Sequence changes in a minibinder against a DUF721 domain-containing protein

The target is a DUF721 domain-containing protein from the Bacteroidota/Chlorobiota group.

Target sequence: MKTVSEKNRMNKTVNLRDEINDFMKHIGMDDKMQEIKILNVWEECVGETISKFSTPVRIQKNKLYVKAENPVWRYELANQKEEIIKLLNKNLNKKLIKEIVFI
Starting binder sequence, the first baseline: SNAIEALILLGLEYVDERKSLTAEEKGQMIQEFTIMLLDMLIENYDAKLREEAKAKASEEIEAVVNDPNLSIKEKAKKLSEIVNKYLKWVKENN

All structures and all changes in binding described here are computed predictions; none has been measured.

1. The first step combines three substitutions in the binder: serine 1 to glycine, leucine 7 to alanine and glutamate 43 to leucine. Ser1, in the N-terminal loop, only grazes target Asn40 and Glu43. Leu7, in helix 1, packs against target Met29 and Ile36, and Glu43, in a loop, forms a salt bridge with target Lys37. It seems that this trio, when placed in the baseline, is strongly unfavorable to predicted binding. The model finds no dependable placement for the variant, so there are no new contacts to compare. A likely reason is that alanine offers too little nonpolar surface at position 7 and leucine cannot pair with Lys37, though the trio does not separate these effects. The baseline is unchanged.

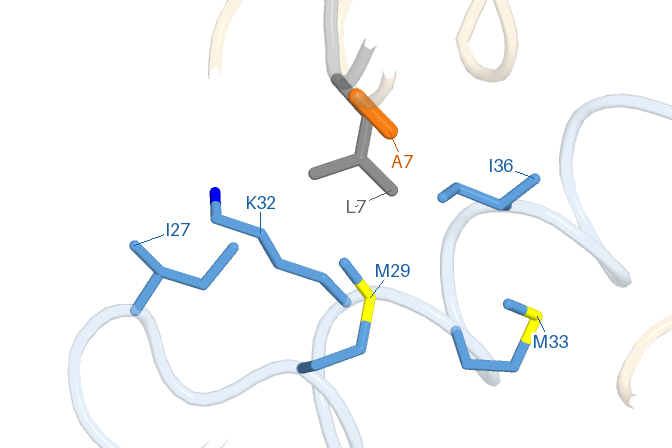
Close-up of leucine 7 to alanine near target Ile27, Met29, Lys32, Met33 and Ile36, with the old side chain gray, the new one orange and the target's residues blue. Here and below, any dashes link polar atoms that lie close in one sampled model; a bond that most other predictions lack is treated as absent in the text.

2. This step makes one substitution, glycine 11 to phenylalanine, in helix 1 of the binder. Gly11 has no side chain to offer and makes only slight contact with target Phe23. The substitution yields a binder that, compared to the baseline, is predicted to grip the target more firmly. Phe11 now packs against both Ile20 and Phe23 of the target. The gain probably comes from filling a nonpolar part of the surface with a large aromatic side chain. Phe11 is carried forward in the new baseline.

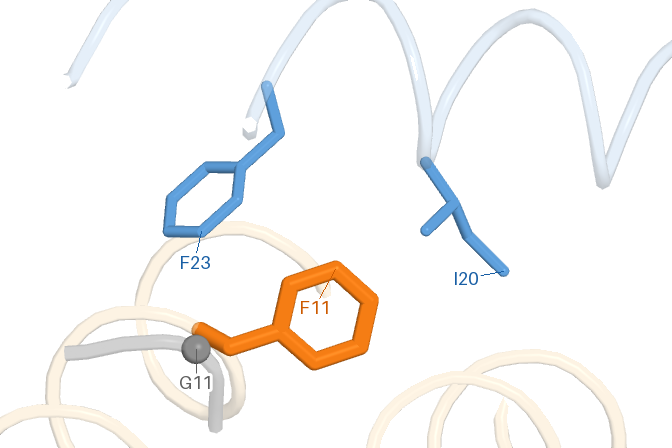
Close-up of glycine 11 to phenylalanine beside target Ile20 and Phe23.

3. Three substitutions are made together: leucine 10 to glutamate in helix 1, and leucine 37 to valine and methionine 40 to glycine in helix 2. Leu10 packs against target Phe23 and Leu37 against target Met33. Met40 covers target Met24, Met29 and Met33, while its backbone hydrogen-bonds to Lys37. If these substitutions go ahead, the baseline is expected to be outperformed as a binder of the target. Glu10 still packs against Phe23, Val37 has only light contact with Met29 and Met33, and Gly40 merely brushes Met33 and Lys37. The variant gives up nonpolar contact, so the listed contacts do not explain the gain, and it cannot be assigned to any one of the three. All three enter the new baseline.

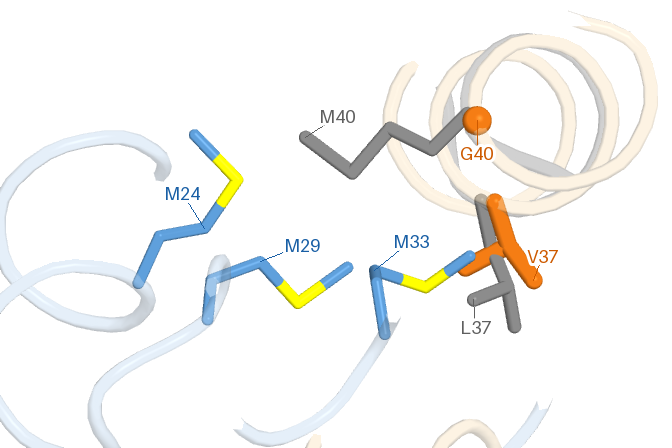
Close-up of methionine 40 to glycine and leucine 37 to valine near target Met24, Met29 and Met33.

4. Two substitutions in helix 1 are paired here: glutamate 10 to methionine and tyrosine 14 to lysine. In the baseline, both Glu10 and Tyr14 pack against target Phe23. The double variant shows poorer predicted binding. Met10 touches Phe23 and also reaches Ile27, and Lys14 keeps its contact with Phe23, while a hydrogen bond from binder Asn94 to target Asn93 disappears. Exchanging an aromatic ring for a charged chain beside Phe23 may be part of the cause, but the pair leaves the two effects entangled. The baseline keeps Glu10 and Tyr14.

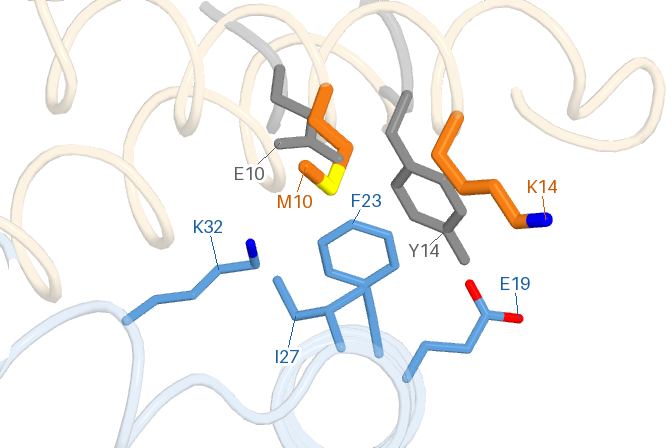
Close-up of glutamate 10 to methionine and tyrosine 14 to lysine near target Glu19, Phe23, Ile27 and Lys32.

5. This step joins arginine 18 to glutamate, in the loop after helix 1, with leucine 41 to arginine, in helix 2. Arg18 forms a salt bridge with target Glu19. Leu41 packs against target Met33 and Lys37. Predicted binding by the double variant trails that of the baseline by a wide margin. No reliable pose emerges, so the new contacts are unknown. Both substitutions put like charges near each other, Glu18 by Glu19 and Arg41 by Lys37, and this repulsion is a plausible cause. Arg18 and Leu41 stay in the baseline.

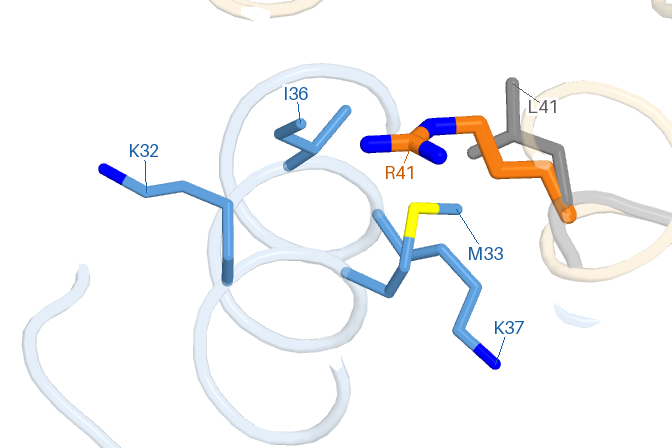
Close-up of leucine 41 to arginine, with the variant laid onto the earlier design's pose, near target Lys32, Met33, Ile36 and Lys37.

6. Here the only substitution is tyrosine 14 to tryptophan, in helix 1. Tyr14 packs against target Phe23. It seems that this substitution, when placed in the baseline, is inconsequential for predicted binding. Trp14 retains the contact with Phe23 and adds one with Glu19. Both side chains are aromatic, which may be why one stands in for the other, and the extra contact brings no visible benefit. The baseline keeps Tyr14.

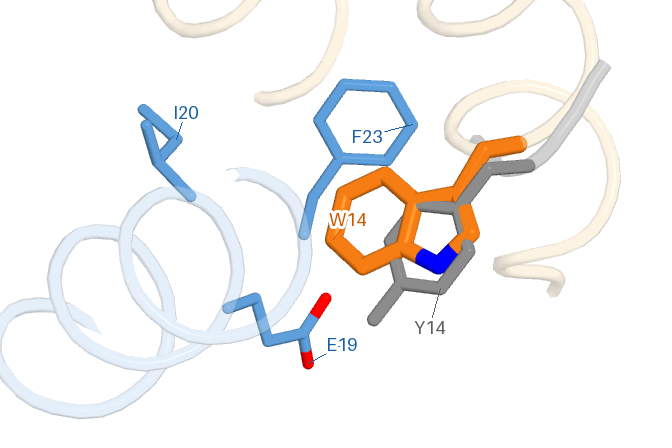
Close-up of tyrosine 14 to tryptophan near target Glu19, Ile20 and Phe23.

7. The single substitution glutamate 59 to lysine lies in helix 3 of the binder. Glu59 has no lasting contact with the target. The substitution yields a binder that, compared to the baseline, is predicted to grip the target about as firmly. Lys59 makes no lasting contact either. Even a full reversal of charge seems to matter little this far from the interface. Glu59 remains in the baseline.

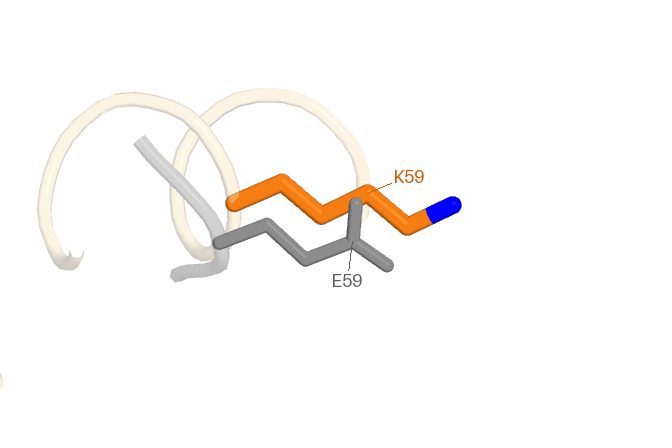
Close-up of glutamate 59 to lysine, where no target residue is close enough to be drawn.

8. Three substitutions are combined: glutamate 25 to isoleucine in helix 2, lysine 91 to tyrosine in helix 4, and asparagine 94 to tyrosine in the C-terminal loop. Glu25 packs against target Lys12 and Leu16 and forms a salt bridge with Lys12. Lys91 pairs with target Glu44, and Asn94 hydrogen-bonds to target Asn93. If the three go ahead, the baseline is expected to be the better binder of the target. Ile25 still packs against Lys12 and Leu16, Tyr91 packs against Glu44 and Asn91, and Tyr94 finds no steady partner; elsewhere, binder Leu41 gains contact with Ile36. The variant loses two salt bridges and a hydrogen bond, which added packing may not repay. The individual contributions remain unknown, and the baseline stands.

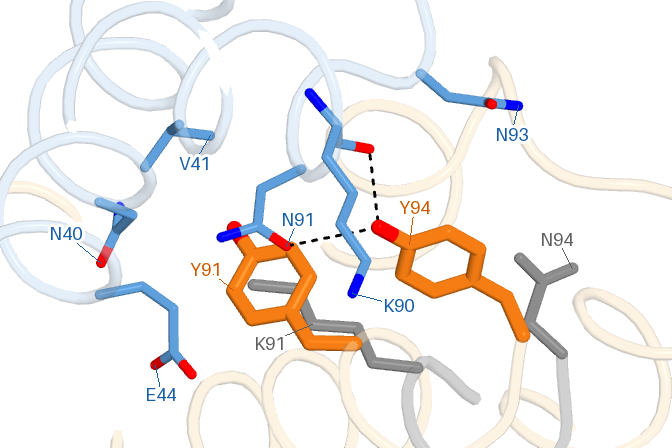
Close-up of lysine 91 to tyrosine and asparagine 94 to tyrosine near target Asn40, Val41, Glu44, Lys90, Asn91 and Asn93.

9. This step tests valine 37 to tryptophan alone, in helix 2. Val37 sits lightly against target Met29 and Met33. The tryptophan variant shows much poorer predicted binding. Trp37 packs against Met29, Met33 and Ile36, and binder Phe33 gains contact with Ile20, but binder Leu7 loses its contact with Met29. More contact at this position therefore does not mean better binding; the large side chain may be too bulky for the space and disturb its neighbors. The baseline retains Val37.

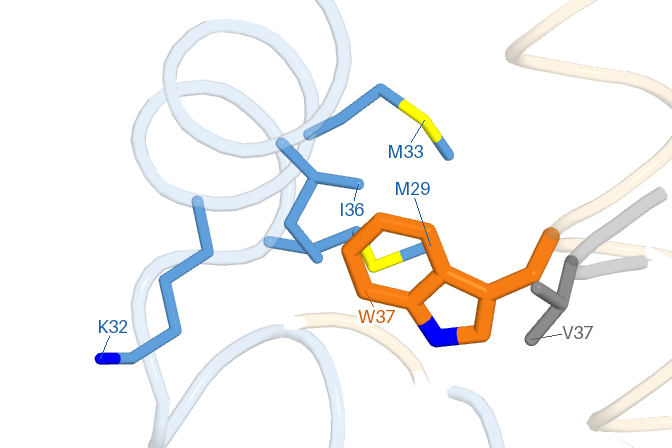
Close-up of valine 37 to tryptophan near target Met29, Lys32, Met33 and Ile36.

10. Three substitutions come together: phenylalanine 11 to alanine in helix 1, glycine 40 to glutamate in helix 2, and asparagine 44 to glycine in the loop that follows. Phe11 packs against target Ile20 and Phe23, and Gly40 lightly touches Met33 and Lys37. Asn44 packs against target Asn93 and Lys94, its side chain hydrogen-bonds to the backbone of Leu92, and its own backbone hydrogen-bonds to Asn93. Predicted binding by the triple variant trails far behind that of the baseline. Ala11 reaches only Phe23, and Gly44 has no steady contact. Glu40 does gain a salt bridge with Lys37, and binder Glu10 gains one with Lys32, yet Leu7 loses Ile36 and Tyr45 loses its contacts with Asn91 and Asn93. The new charge pairs probably cannot offset so much lost contact, though no single substitution can be blamed. The baseline is kept.

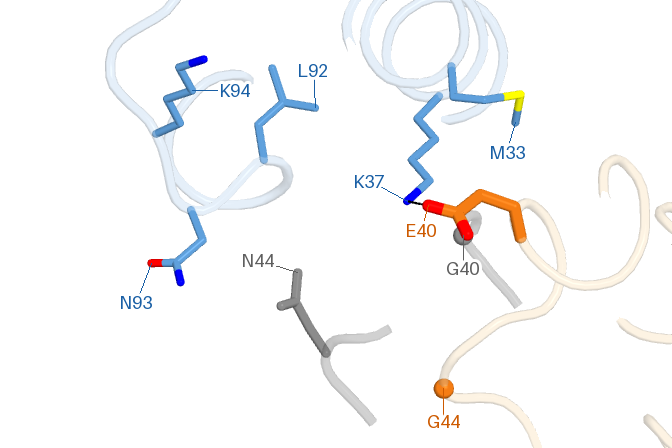
Close-up of glycine 40 to glutamate and asparagine 44 to glycine near target Met33, Lys37, Leu92, Asn93 and Lys94.

11. Leucine 7 to lysine, in helix 1, is the sole substitution. Leu7 packs against target Met29, Lys32 and Ile36. It seems that this substitution, when placed in the baseline, is strongly unfavorable to predicted binding. The model no longer settles on a trustworthy pose, so no new contacts can be described. A positive charge is likely a poor match for nonpolar Met29 and Ile36, and for Lys32, which is itself positive. Leu7 stays.

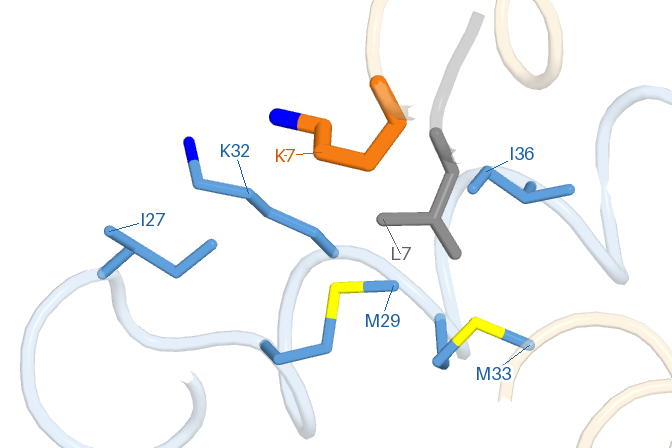
Close-up of leucine 7 to lysine near target Ile27, Met29, Lys32, Met33 and Ile36.

12. This step groups alanine 6 to glutamate in helix 1, glutamine 31 to glutamate in helix 2, and asparagine 44 to aspartate in the loop after helix 2. Ala6 and Gln31 have no steady target contact, whereas Asn44 contacts Leu92, Asn93 and Lys94 as before. The three yield a binder that, compared to the baseline, is predicted to hold the target about equally well. Glu6 and Glu31 still touch nothing steadily. Asp44 forms salt bridges with Lys37 and Lys94 and keeps the backbone hydrogen bond to Asn93, but loses the one to Leu92. The exchange of contacts at position 44 may roughly balance. None of the three is carried forward.

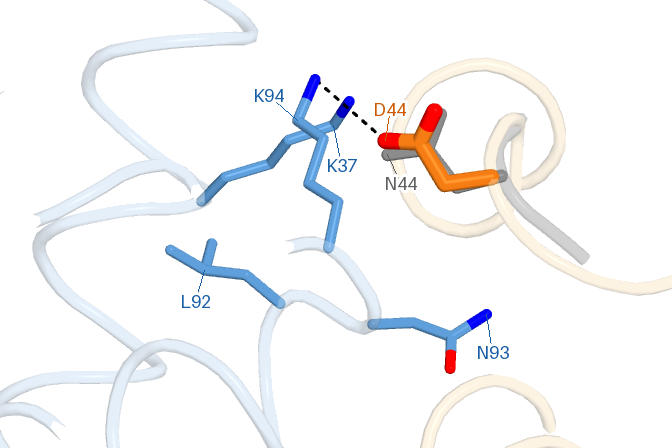
Close-up of asparagine 44 to aspartate near target Lys37, Leu92, Asn93 and Lys94.

13. Tyrosine 14 to lysine in helix 1, methionine 29 to phenylalanine in helix 2 and asparagine 44 to glycine in the following loop are made together. Tyr14 packs against target Phe23, Met29 of the binder against target Leu16, Glu19 and Ile20, and Asn44 holds the segment from Leu92 to Lys94. If this trio goes ahead, the baseline is expected to be by far the better binder of the target. Lys14 and Phe29 touch the same target residues as their predecessors, while Gly44 hardly meets Asn93. Glu10 gains a salt bridge with Lys32 and Leu41 meets Ile36, but Arg18 loses its salt bridge with Glu19, Phe11 its contact with Ile20 and Glu10 its contact with Phe23. The loss of the side chain at position 44 is a likely contributor, not a proven one. The baseline is unchanged.

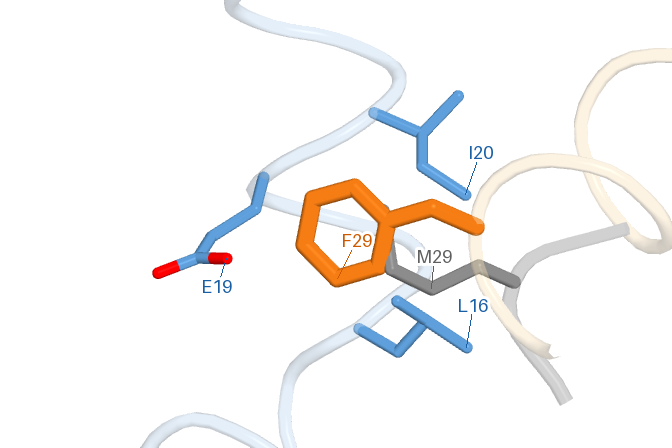
Close-up of methionine 29 to phenylalanine near target Leu16, Glu19 and Ile20.

14. The substitutions here are leucine 7 to phenylalanine in helix 1, with glutamate 32 to alanine and leucine 41 to methionine in helix 2. Leu7 packs against target Met29, Lys32 and Ile36, and Leu41 against Met33 and Lys37. Glu32 forms a salt bridge with target Arg17 and packs against Ile20. The triple variant shows poorer predicted binding. Phe7 contacts the same three residues as leucine, Met41 adds Asn40, and Ala32 barely reaches Ile20. Nearby, Ile4 loses Ile36 and Phe33 loses Met29, although Ala3 gains Leu39 and the backbone of Ser20 gains a hydrogen bond to Lys12. The missing salt bridge to Arg17 offers a reasonable explanation, but the other two substitutions may share in it. The baseline holds.

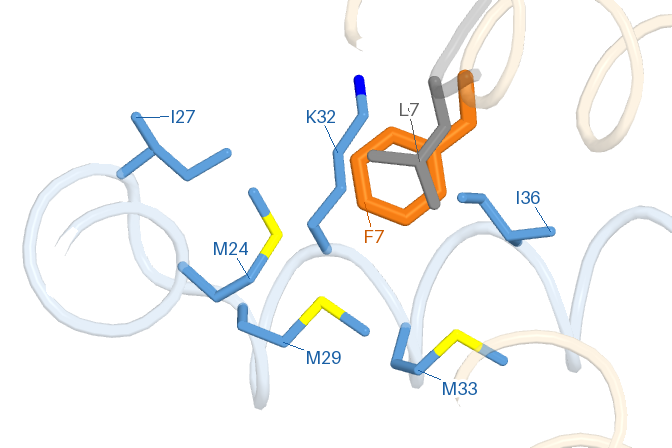
Close-up of leucine 7 to phenylalanine near target Met24, Ile27, Met29, Lys32, Met33 and Ile36.

15. This step pairs methionine 36 to isoleucine, in helix 2, with asparagine 44 to tyrosine, in the loop after it. Met36 packs against target Ile20 and Met24. Asn44 packs against Asn93 and Lys94, with hydrogen bonds to Leu92 and Asn93. Predicted binding by the double variant surpasses that of the baseline. Ile36 of the binder keeps only Met24, whereas Tyr44 packs against Asn93, Lys94 and Leu96 and retains the backbone hydrogen bond to Asn93. The larger aromatic side chain probably helps by covering more of this target segment, but the pair does not isolate its effect. Both substitutions enter the new baseline.

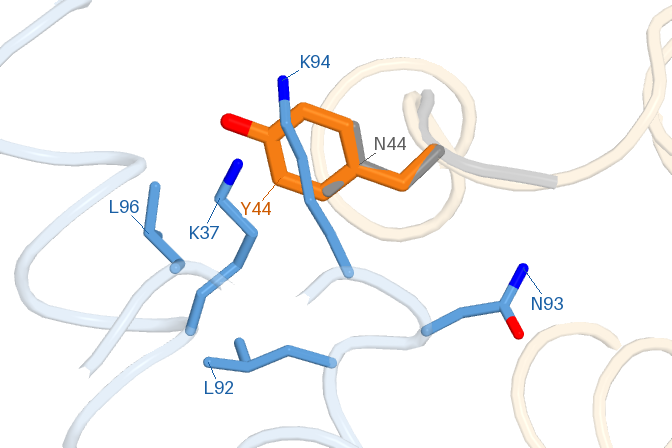
Close-up of asparagine 44 to tyrosine near target Lys37, Leu92, Asn93, Lys94 and Leu96.

16. Serine 1 to tyrosine in the N-terminal loop is combined with glutamate 25 to glutamine and glutamate 32 to tryptophan, both in helix 2. Ser1 has no steady target contact. Glu25 packs against target Lys12 and Leu16 and pairs with Lys12; Glu32 pairs with Arg17 and packs against Ile20. It seems that this trio, when placed in the baseline, is unfavorable to predicted binding. Tyr1 gains no steady contact, Gln25 still packs against Lys12 and Leu16, and Trp32 packs against Arg17 and Ile20. Packing survives, but both salt bridges are gone, since neither new side chain carries a charge; this is the likeliest reason. The baseline is retained.

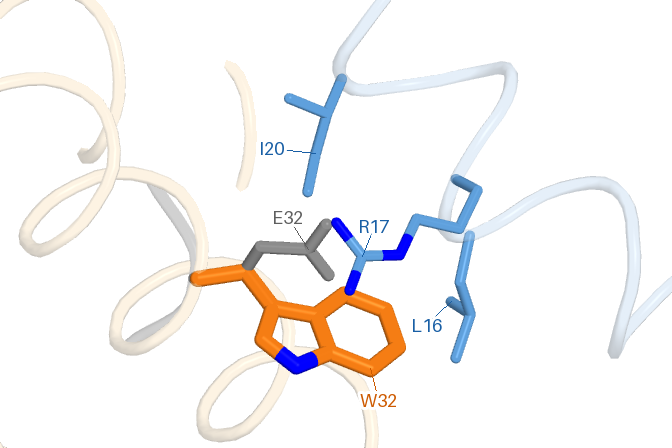
Close-up of glutamate 32 to tryptophan near target Leu16, Arg17 and Ile20.

The best design overall is the one from step 15. It differs from the start by Glu10, Phe11, Ile36, Val37, Gly40 and Tyr44, and is predicted to bind far better than the starting design.

Final binder sequence: SNAIEALILEFLEYVDERKSLTAEEKGQMIQEFTIIVLDGLIEYYDAKLREEAKAKASEEIEAVVNDPNLSIKEKAKKLSEIVNKYLKWVKENN

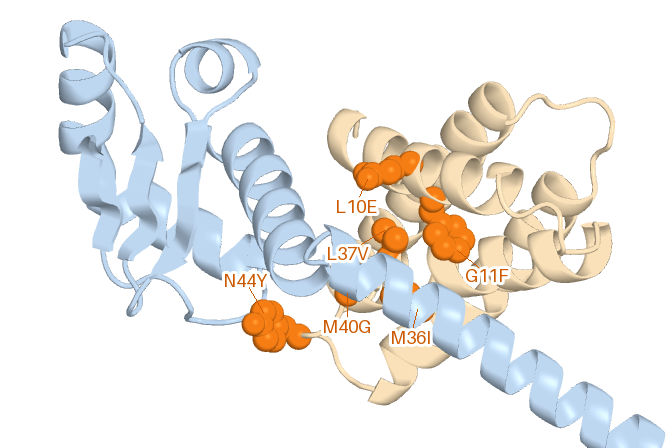
The whole final complex, with the target pale blue, the binder pale orange and the side chains that differ from the start shown as orange spheres.

What this target wants from a binder

The predictions favor a nonpolar core ringed by matched charges. In helix 1, position 7 calls for leucine against target Met29 and Ile36: lysine alone is predicted to be very harmful, and alanine and phenylalanine both appear in losing groups. Position 11 favors phenylalanine over Ile20 and Phe23, the clearest single gain. Position 14 needs an aromatic side chain, tyrosine or tryptophan, while lysine occurs only in losing combinations.

In helix 2, more bulk is not always better. Valine is preferred to tryptophan at position 37, and glycine at position 40 belongs to a winning trio for reasons the contacts do not show. Leucine at position 41 is the safer choice, though arginine and methionine were tried there only in company.

Around the rim, the predictions favor glutamate at positions 25, 32 and 43, facing Lys12, Arg17 and Lys37, and arginine 18 and lysine 91, facing Glu19 and Glu44. Every variant that removes one of these charges fares worse, always alongside other substitutions. At position 44, a side chain that engages Asn93 and Lys94 is advisable: tyrosine is in a winning pair, aspartate in a neutral trio and glycine in two heavily losing ones.

What to avoid, then, is charge on the nonpolar core, like charges facing each other, oversized side chains at position 37 and an empty position 44. Sites away from the interface, such as position 59, offer little to gain.